# Designing a minibinder against TnpV, mutation by mutation

The target is the TnpV protein from Eubacteriales. Its binding site brings together two helical stretches, one near the N-terminus and one much later in the chain, along with a few loop residues.

Target sequence: MIDDKYYRYAAEQMERASREKKKYNGYKDKPERICFYTGRPYAERHEVFPGRPNRQISIEYGFQVDICPEKHRELQDNITPWAKAENQKWRSTYERAYIDRLMDEGEREEDALQSWMRLIGRNYIEELIPR

The starting design is a 67-residue minibinder that meets this site with its second and third helices.

Starting sequence: MFTPEELRRIAREARRLGDEALARVFERLARARNESERSRIGFRAYRHAERNPRMRSYLRRVAPDLQ

Folding the sequences together gives this model.
């Protein structure tokens, strides 16, 4: 089940990325980056899908979460049970938000899922079956 | 809040005003199969409508208690 708070945050980040049309993060405005978990400033911007090419795709499409440094490292290390579950939660949330955006544009869910598979290469939503 | 019939009327108004994407999302909202889908599609629909001044005004007229 997709968490409404995570989903709405994800939709906002994707809209921000679309407006900014940036190809990389840059280093401005760290005080304005607010940690999703704590509400504190000076958060680091975490790319939800690591590795080549998915990190660059995450920057381009806004598949990102602003996270305090400590929790950001925990998610990157992906060792603790919390980190493993949280990474899955963010990745499935962004997949759902991306699919929903394409469906708003008129695509059928099946076709939007295939577009996601072409973009990221992996399905994080168990209920959806890629071809 | 809105019934499927009301949502379809909202979609027809969006289409009349030339916002085809908004019309489609309200039609999809009218067909939502469960509360999770309704919540996600509703969030998208109302957010899109809020950015369309004519649709924002229309919705405030037909549902003034949504504030």
């Amino acid at each position: 089940m997709i968490d409404d708070k995570y989903y709405r945050y994800a939709a906002e980040q994707m809209e921000r990325a679309s407006r900014e049309k940036k190809k990389y993060n840059g280093y401005k405005d760290k005080p304005e980056r607010i940690c999703f978990y704590t509400g504190r400033p000076y958060a680091e911007r975490h790319e939800v899908f690591p590795g080549r090419p998915n990190r660059q795709i995450s920057i381009e499409y806004g598949f990102q979460v602003d996270i305090c440094p400590e929790k950001h490292r925990e998610l990157q290390d992906n060792i603790t049970p919390w980190a493993k579950a949280e990474n899955q939660k963010w990745r499935s949330t962004y997949e759902r938000a991306y699919i929903d955006r394409l469906m708003d544009e008129g695509e059928r869910e099946e076709d939007a899922l295939q577009s996601w598979m072409r973009l990221i290469g992996r399905n994080y939503i168990e209920e959806l079956i890629p071809r | 809040m809105f019934t499927p019939e009301e949502l379809r009327r909202i979609a027809r108004e969006a289409r009349r005003l030339g916002d085809e994407a908004l019309a489609r999302v309200f039609e999809r909202l009218a067909r939502a199969r469960n509360e999770s889908e309704r919540s996600r599609i509703g969030f998208r629909a109302y957010r899109h409508a809020e950015r369309n001044p004519r649709m924002r005004s229309y919705l405030r007229r037909v549902a003034p208690d949504l504030q």

Every structure and outcome here comes from a model's prediction, not from an experiment. Each variant is made from the current lead and compared with it. Target residues are always labelled as such, and all others belong to the binder.

## The charged side chains of helices 2 and 3

Arg28, on helix 2, rests against target Met103 and forms a salt bridge with target Asp104. Arg47, on helix 3, pairs with target Glu15. How is binding affected by R28Y+R47N?

Prediction: Very negatively. The binder no longer has a reliable position on the target. Losing two salt bridges is a plausible cause, though this variant cannot separate their effects.

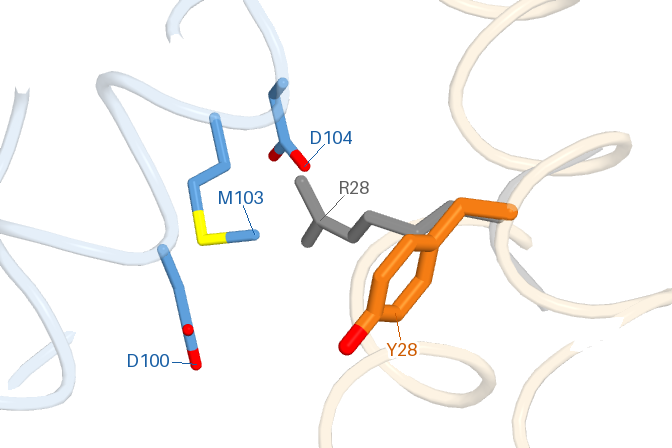
R28Y overlaid on the earlier pose near target Asp100, Met103 and Asp104, with the old side chain gray, the new one orange and target residues blue. Throughout, dashed lines are the polar contacts of just the one model drawn; the description keeps to bonds found in a majority of the models.

Does R28I alone, replacing the arginine that touches target Met103 and Asp104, affect binding?

Prediction: It seems to, and binding weakens sharply. Again, no convincing complex forms. Isoleucine is hydrophobic, but probably lacks the reach and charge this acidic patch calls for.

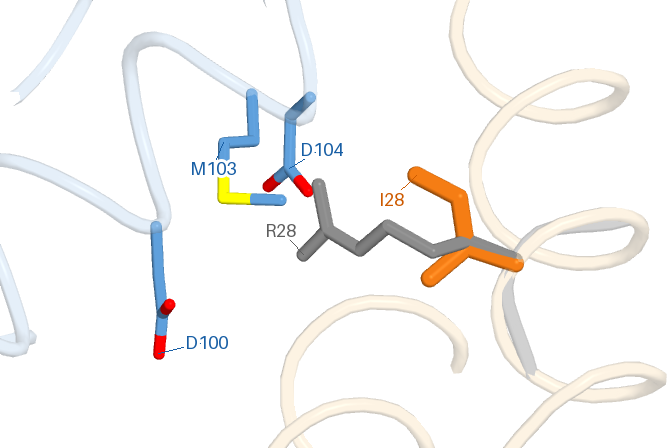
R28I overlaid on the earlier pose, beside target Asp100, Met103 and Asp104.

Glu50, on helix 3, makes no consistent contact with the target. Is the E50R variant a better binder than the current lead?

Prediction: No, it's a poorer binder. Arg50 finds no lasting partner either, so the contacts don't explain the decline.

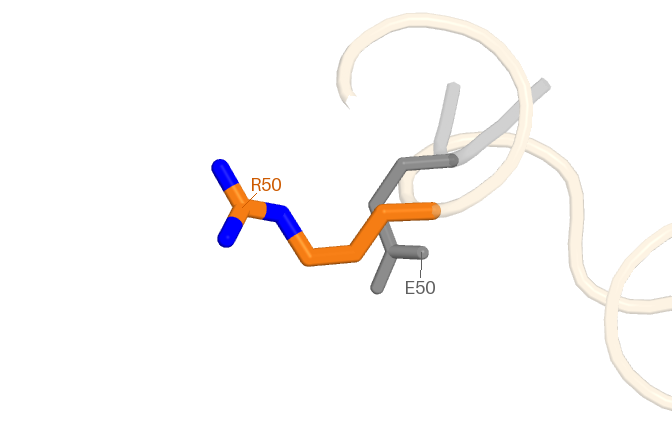
E50R, with no target residue near enough to draw.

Arg24, on helix 2, hydrogen-bonds to the backbone of target Asp104 and Glu105 and touches target Gly106. Phe43, on helix 3, lies against target Tyr7 and Arg8. Is binding preserved, improved or reduced following R24E+F43I?

Prediction: Greatly reduced. The binder cannot be placed with confidence. A glutamate side chain cannot donate those hydrogen bonds, and isoleucine lacks a flat ring, so either mutation could be responsible.

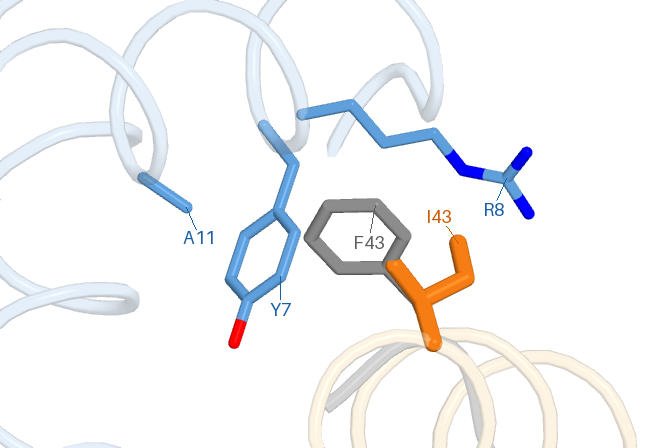
F43I overlaid on the earlier pose, with target Tyr7, Arg8 and Ala11.

F43Y adds a hydroxyl to the ring that touches target Tyr7 and Arg8. Should it be adopted or avoided?

Prediction: Adopted, since it boosts binding, and this variant becomes the current lead. Tyr43 keeps both packing partners. Its hydroxyl may suit the polar surroundings, but no new contact accounts for the gain.

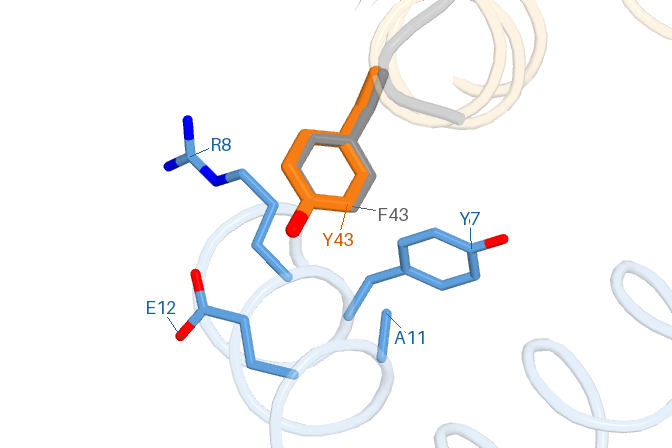
F43Y beside target Tyr7, Arg8, Ala11 and Glu12.

## Where helix 2 meets the end of a target helix

In the new lead, Arg28 forms salt bridges with target Asp100 and Asp104 while leaning on target Met103. With R28F, is binding tightened or loosened?

Prediction: Loosened a great deal, by the look of it. No dependable binding arrangement emerges. Tyrosine, isoleucine and phenylalanine all lack a positive charge, which suggests that bulk cannot stand in for these salt bridges.

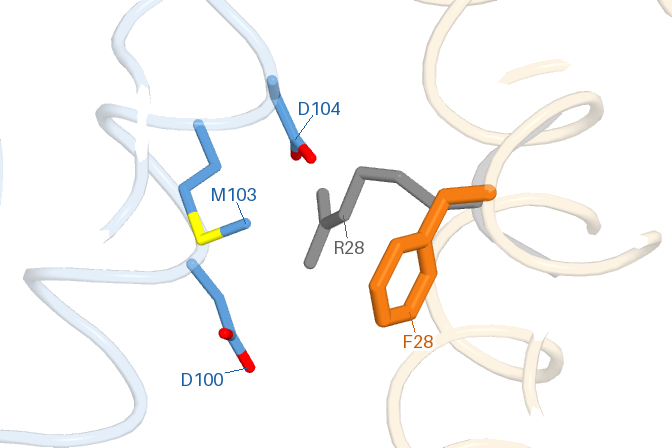
R28F overlaid on the earlier pose, near target Asp100, Met103 and Asp104.

Arg24 now hydrogen-bonds to the backbone of target Asp104 and touches target Gly106. How is binding affected by R24K?

Prediction: Very negatively. Lys24 only grazes target Asp104 and Glu105. Elsewhere, Tyr43 and Arg44 lose their packing against target Tyr7, as does Arg47 against target Glu15. Lysine keeps the charge, so the missing backbone hydrogen bond is the likelier problem.

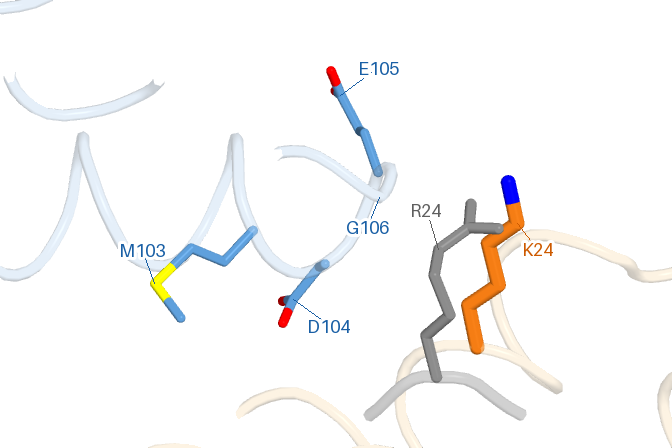
R24K with target Met103, Asp104, Glu105 and Gly106.

R24N puts a short, neutral amide in place of that same arginine beside target Asp104 and Gly106. Does it affect binding?

Prediction: It seems to, and binding improves, so R24N joins F43Y in the current lead. Asn24 keeps the hydrogen bond to the backbone of target Asp104. Arg44 gains packing against that residue, while Arg47 loses its packing against target Glu15. A well-placed hydrogen-bond donor apparently matters more than charge at position 24.

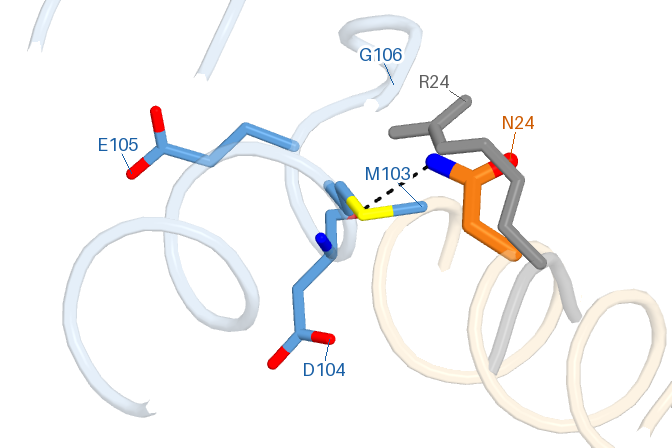
R24N with target Met103, Asp104, Glu105 and Gly106.

## Along helix 3 and nearby

Ser39 hydrogen-bonds to target Asp4. Does the S39E variant bind better than the current lead?

Prediction: No, it's a far poorer binder. The hydrogen bond disappears, and Glu39 brings a negative charge close to target Asp4. The two carboxylates probably repel each other.

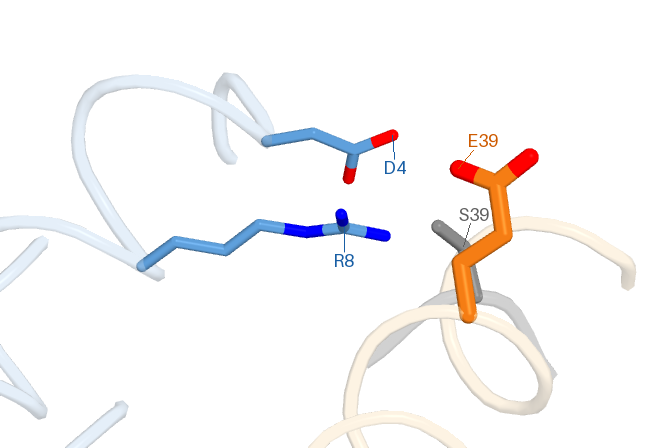
S39E next to target Asp4 and Arg8.

Glu20, on helix 2, has no regular partner on the target, while Arg47 still forms its salt bridge with target Glu15. Is binding preserved, improved or reduced following E20K+R47M?

Prediction: Improved, and both mutations enter the current lead. Lys20 just brushes target Asp104, and Met47 settles against target Ala11. Asn24 gains packing against target Asp104, and Ser39 gains a hydrogen bond to target Arg8. Tyr43 gives up its packing against target Tyr7 and hydrogen-bonds to target Glu12.

Methionine plausibly suits alanine's small nonpolar surface, and lysine may be more welcome than glutamate near an acidic patch. Neither is tested alone, so neither can take the credit.

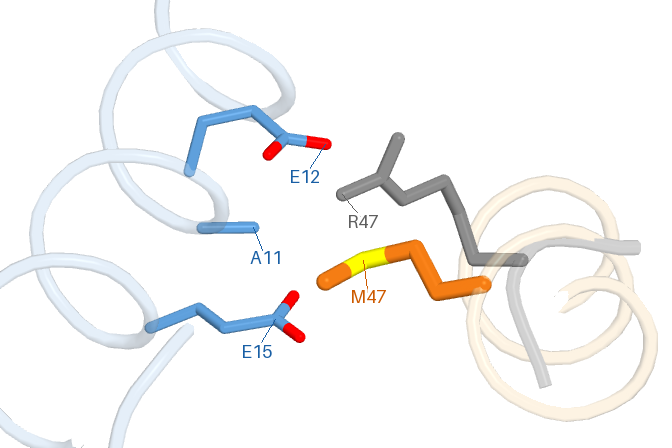
R47M near target Ala11, Glu12 and Glu15.

Arg44 nestles among target Tyr7, Asp100, Arg101 and Asp104, with a hydrogen bond to that tyrosine and a salt bridge to target Asp104. Should R44H be adopted or avoided?

Prediction: Avoided, since binding drops steeply. The binder's placement becomes uncertain. Histidine is shorter and mostly neutral, so it probably cannot link the two target helices as arginine does.

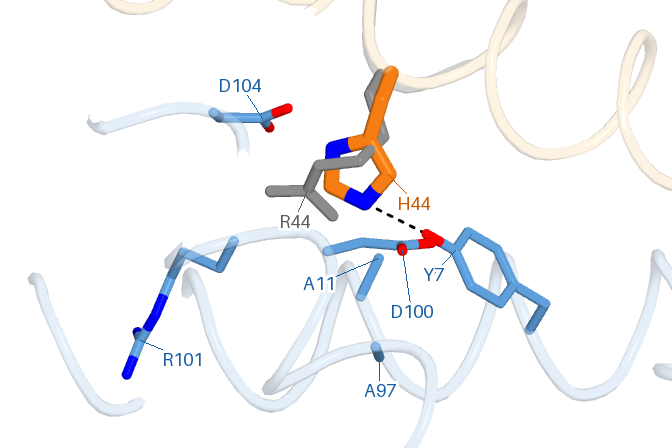
R44H among target Tyr7, Ala11, Ala97, Asp100, Arg101 and Asp104.

Glu50 still has no stable contact with the target. With E50Y, is binding tightened or loosened?

Prediction: Seemingly neither, and the current lead keeps Glu50. Tyr50 doesn't engage the target either, which fits a position outside the interface.

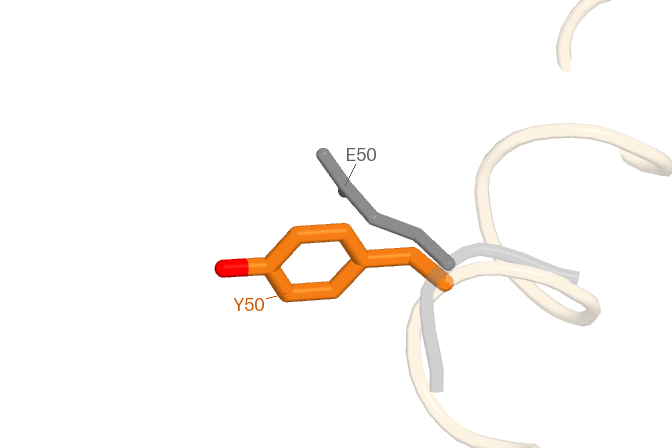
E50Y, with no target residue close enough to show.

## Around target Asp104

Val25, on helix 2, sits against target Asp104. Does trimming it with V25A affect binding?

Prediction: It seems to, and binding weakens greatly. Ala25 hardly reaches target Asp104. Arg44 loses its hydrogen bond to target Tyr7 and its packing against target Asp104, and Met47 comes away from target Ala11. Valine's bulk may help seat the neighbouring helix as well as its own.

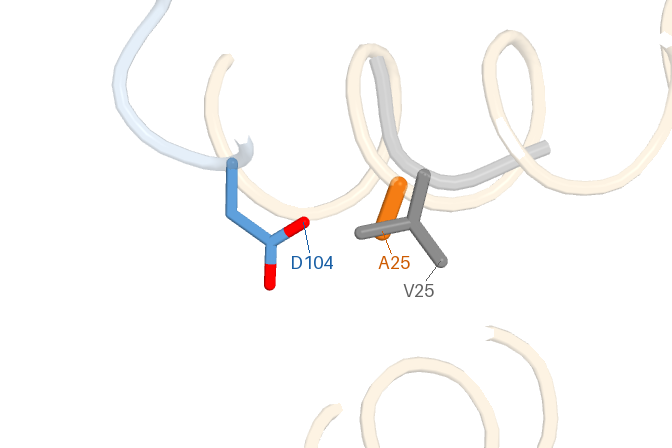
V25A beside target Asp104.

R44Y puts an aromatic ring where arginine touches target Tyr7, Asp100, Arg101 and Asp104. Is this variant a better binder than the current lead?

Prediction: No, it's a much poorer one. No well-defined complex results. Tyrosine is large and can hydrogen-bond, but the position seems to need arginine's flexible, positively charged side chain.

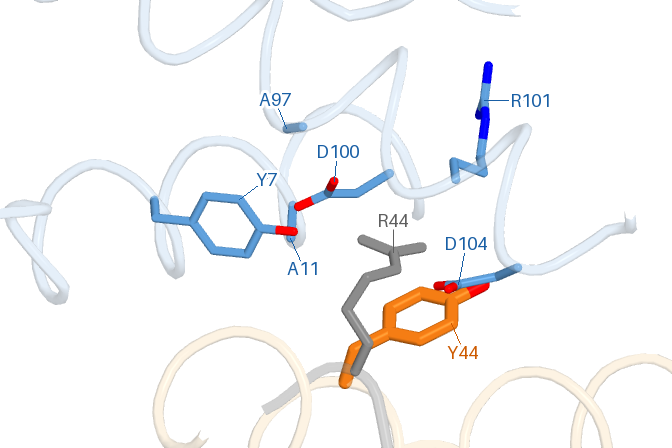
R44Y among target Tyr7, Ala11, Ala97, Asp100, Arg101 and Asp104.

V25K swaps the valine resting on target Asp104 for a long, positive side chain. Is binding preserved, improved or reduced?

Prediction: Sharply reduced. Lys25 still lies against target Asp104, but forms no salt bridge. Asn24 and Arg44 lose their packing against that residue, and Arg40 loses contact with target Ile2. Together with V25A, this suggests that valine's size and shape matter more here than an opposite charge.

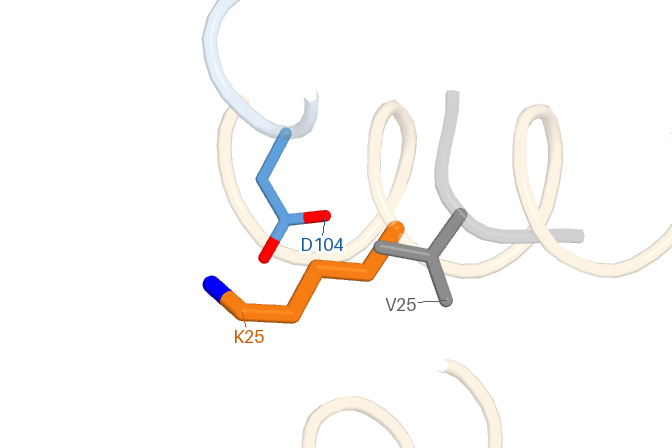
V25K beside target Asp104.

Ala21, on helix 2, only skims target Asp104, while Val25 presses against it. Should A21R+V25A be adopted or avoided?

Prediction: Avoided, since binding falls a long way. The binder has no clear docking position. V25A is already damaging alone, so all we can infer about Arg21 is that it doesn't rescue the loss.

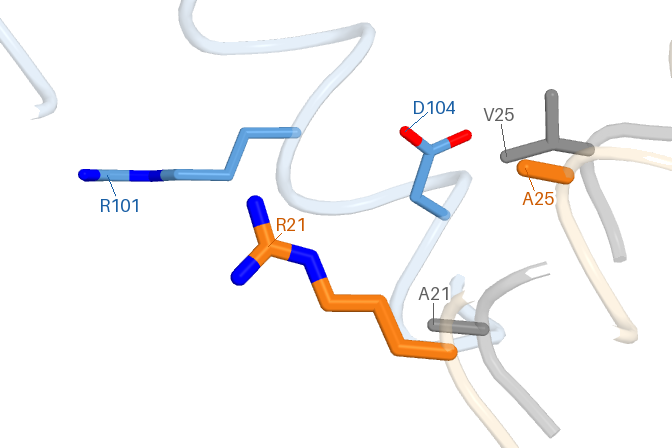
A21R+V25A with target Arg101 and Asp104.

## Facing the target's N-terminal helix

Tyr43 lies against target Arg8 and hydrogen-bonds to target Glu12. With Y43H, is binding tightened or loosened?

Prediction: Seemingly neither, so Tyr43 stays. His43 keeps the packing against target Arg8 but not the hydrogen bond. A polar ring appears to be enough, with the bond to target Glu12 dispensable.

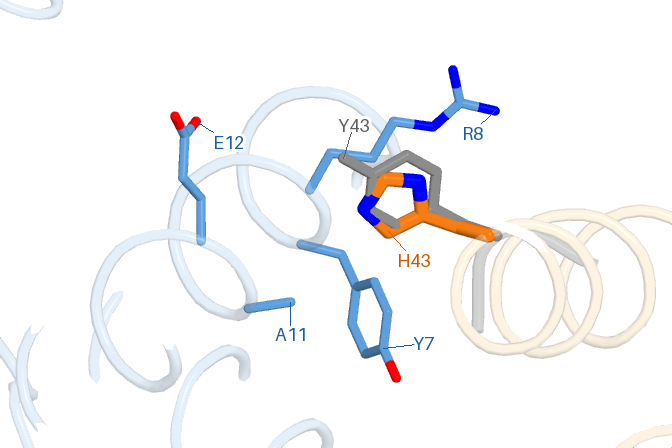
Y43H near target Tyr7, Arg8, Ala11 and Glu12.

Arg44 spans the site from target Tyr7 to target Asp104, and Met47 touches target Ala11. How is binding affected by R44E+M47Y?

Prediction: Very negatively. No trustworthy bound structure emerges. Glutamate is probably repelled by target Asp100 and Asp104, and the effect of Tyr47 cannot be separated from that charge reversal.

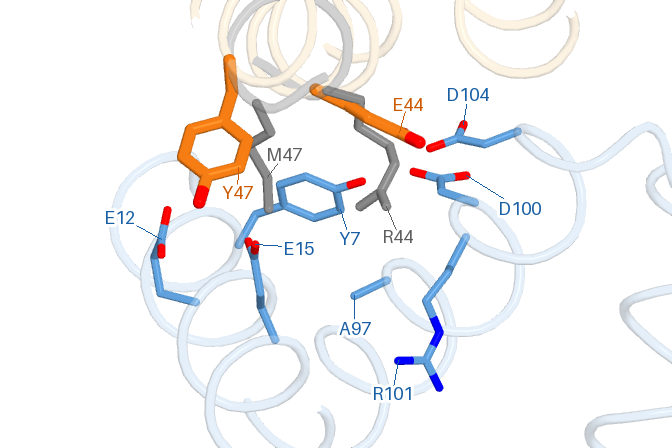
R44E+M47Y overlaid on the earlier pose, with target Tyr7, Glu12, Glu15, Ala97, Asp100, Arg101 and Asp104.

## The whole interface

The best design overall is E20K+R24N+F43Y+R47M. It is predicted to bind far better than the starting design, and its interface is modelled with confidence.

Final sequence: MFTPEELRRIAREARRLGDKALANVFERLARARNESERSRIGYRAYMHAERNPRMRSYLRRVAPDLQ

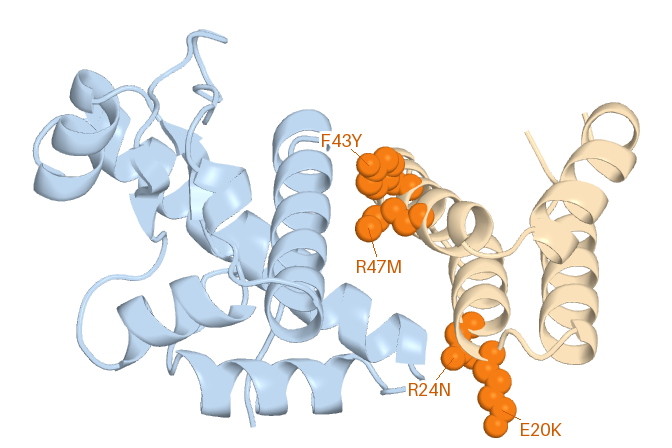
The final complex, with the target pale blue, the binder pale orange and the side chains that differ from the start shown as orange spheres.

The predictions favor a binder that surrounds target Asp104. Arginines at 28 and 44 form salt bridges with it, and every variant replacing either fares far worse. Position 25 favors valine over both smaller alanine and longer lysine. Position 24 favors a hydrogen bond to the target backbone, with asparagine the best of the residues tried.

Along the target's N-terminal helix, the predictions favor a small hydrogen-bonding serine at 39 and a polar ring, tyrosine or histidine, at 43. Methionine at 47 and lysine at 20 are supported only as a pair. The modelled interface also includes salt bridges from Arg40 to target Asp100 and from Arg51 to target Glu15, plus a hydrogen bond from His48 to target Asp104, though no variant tests them.

For predicted binding, the things to avoid are trading Arg28 or Arg44 for uncharged bulk, placing an acid beside the target's aspartates, and assuming that lysine can replace arginine at 24 simply because the charge matches.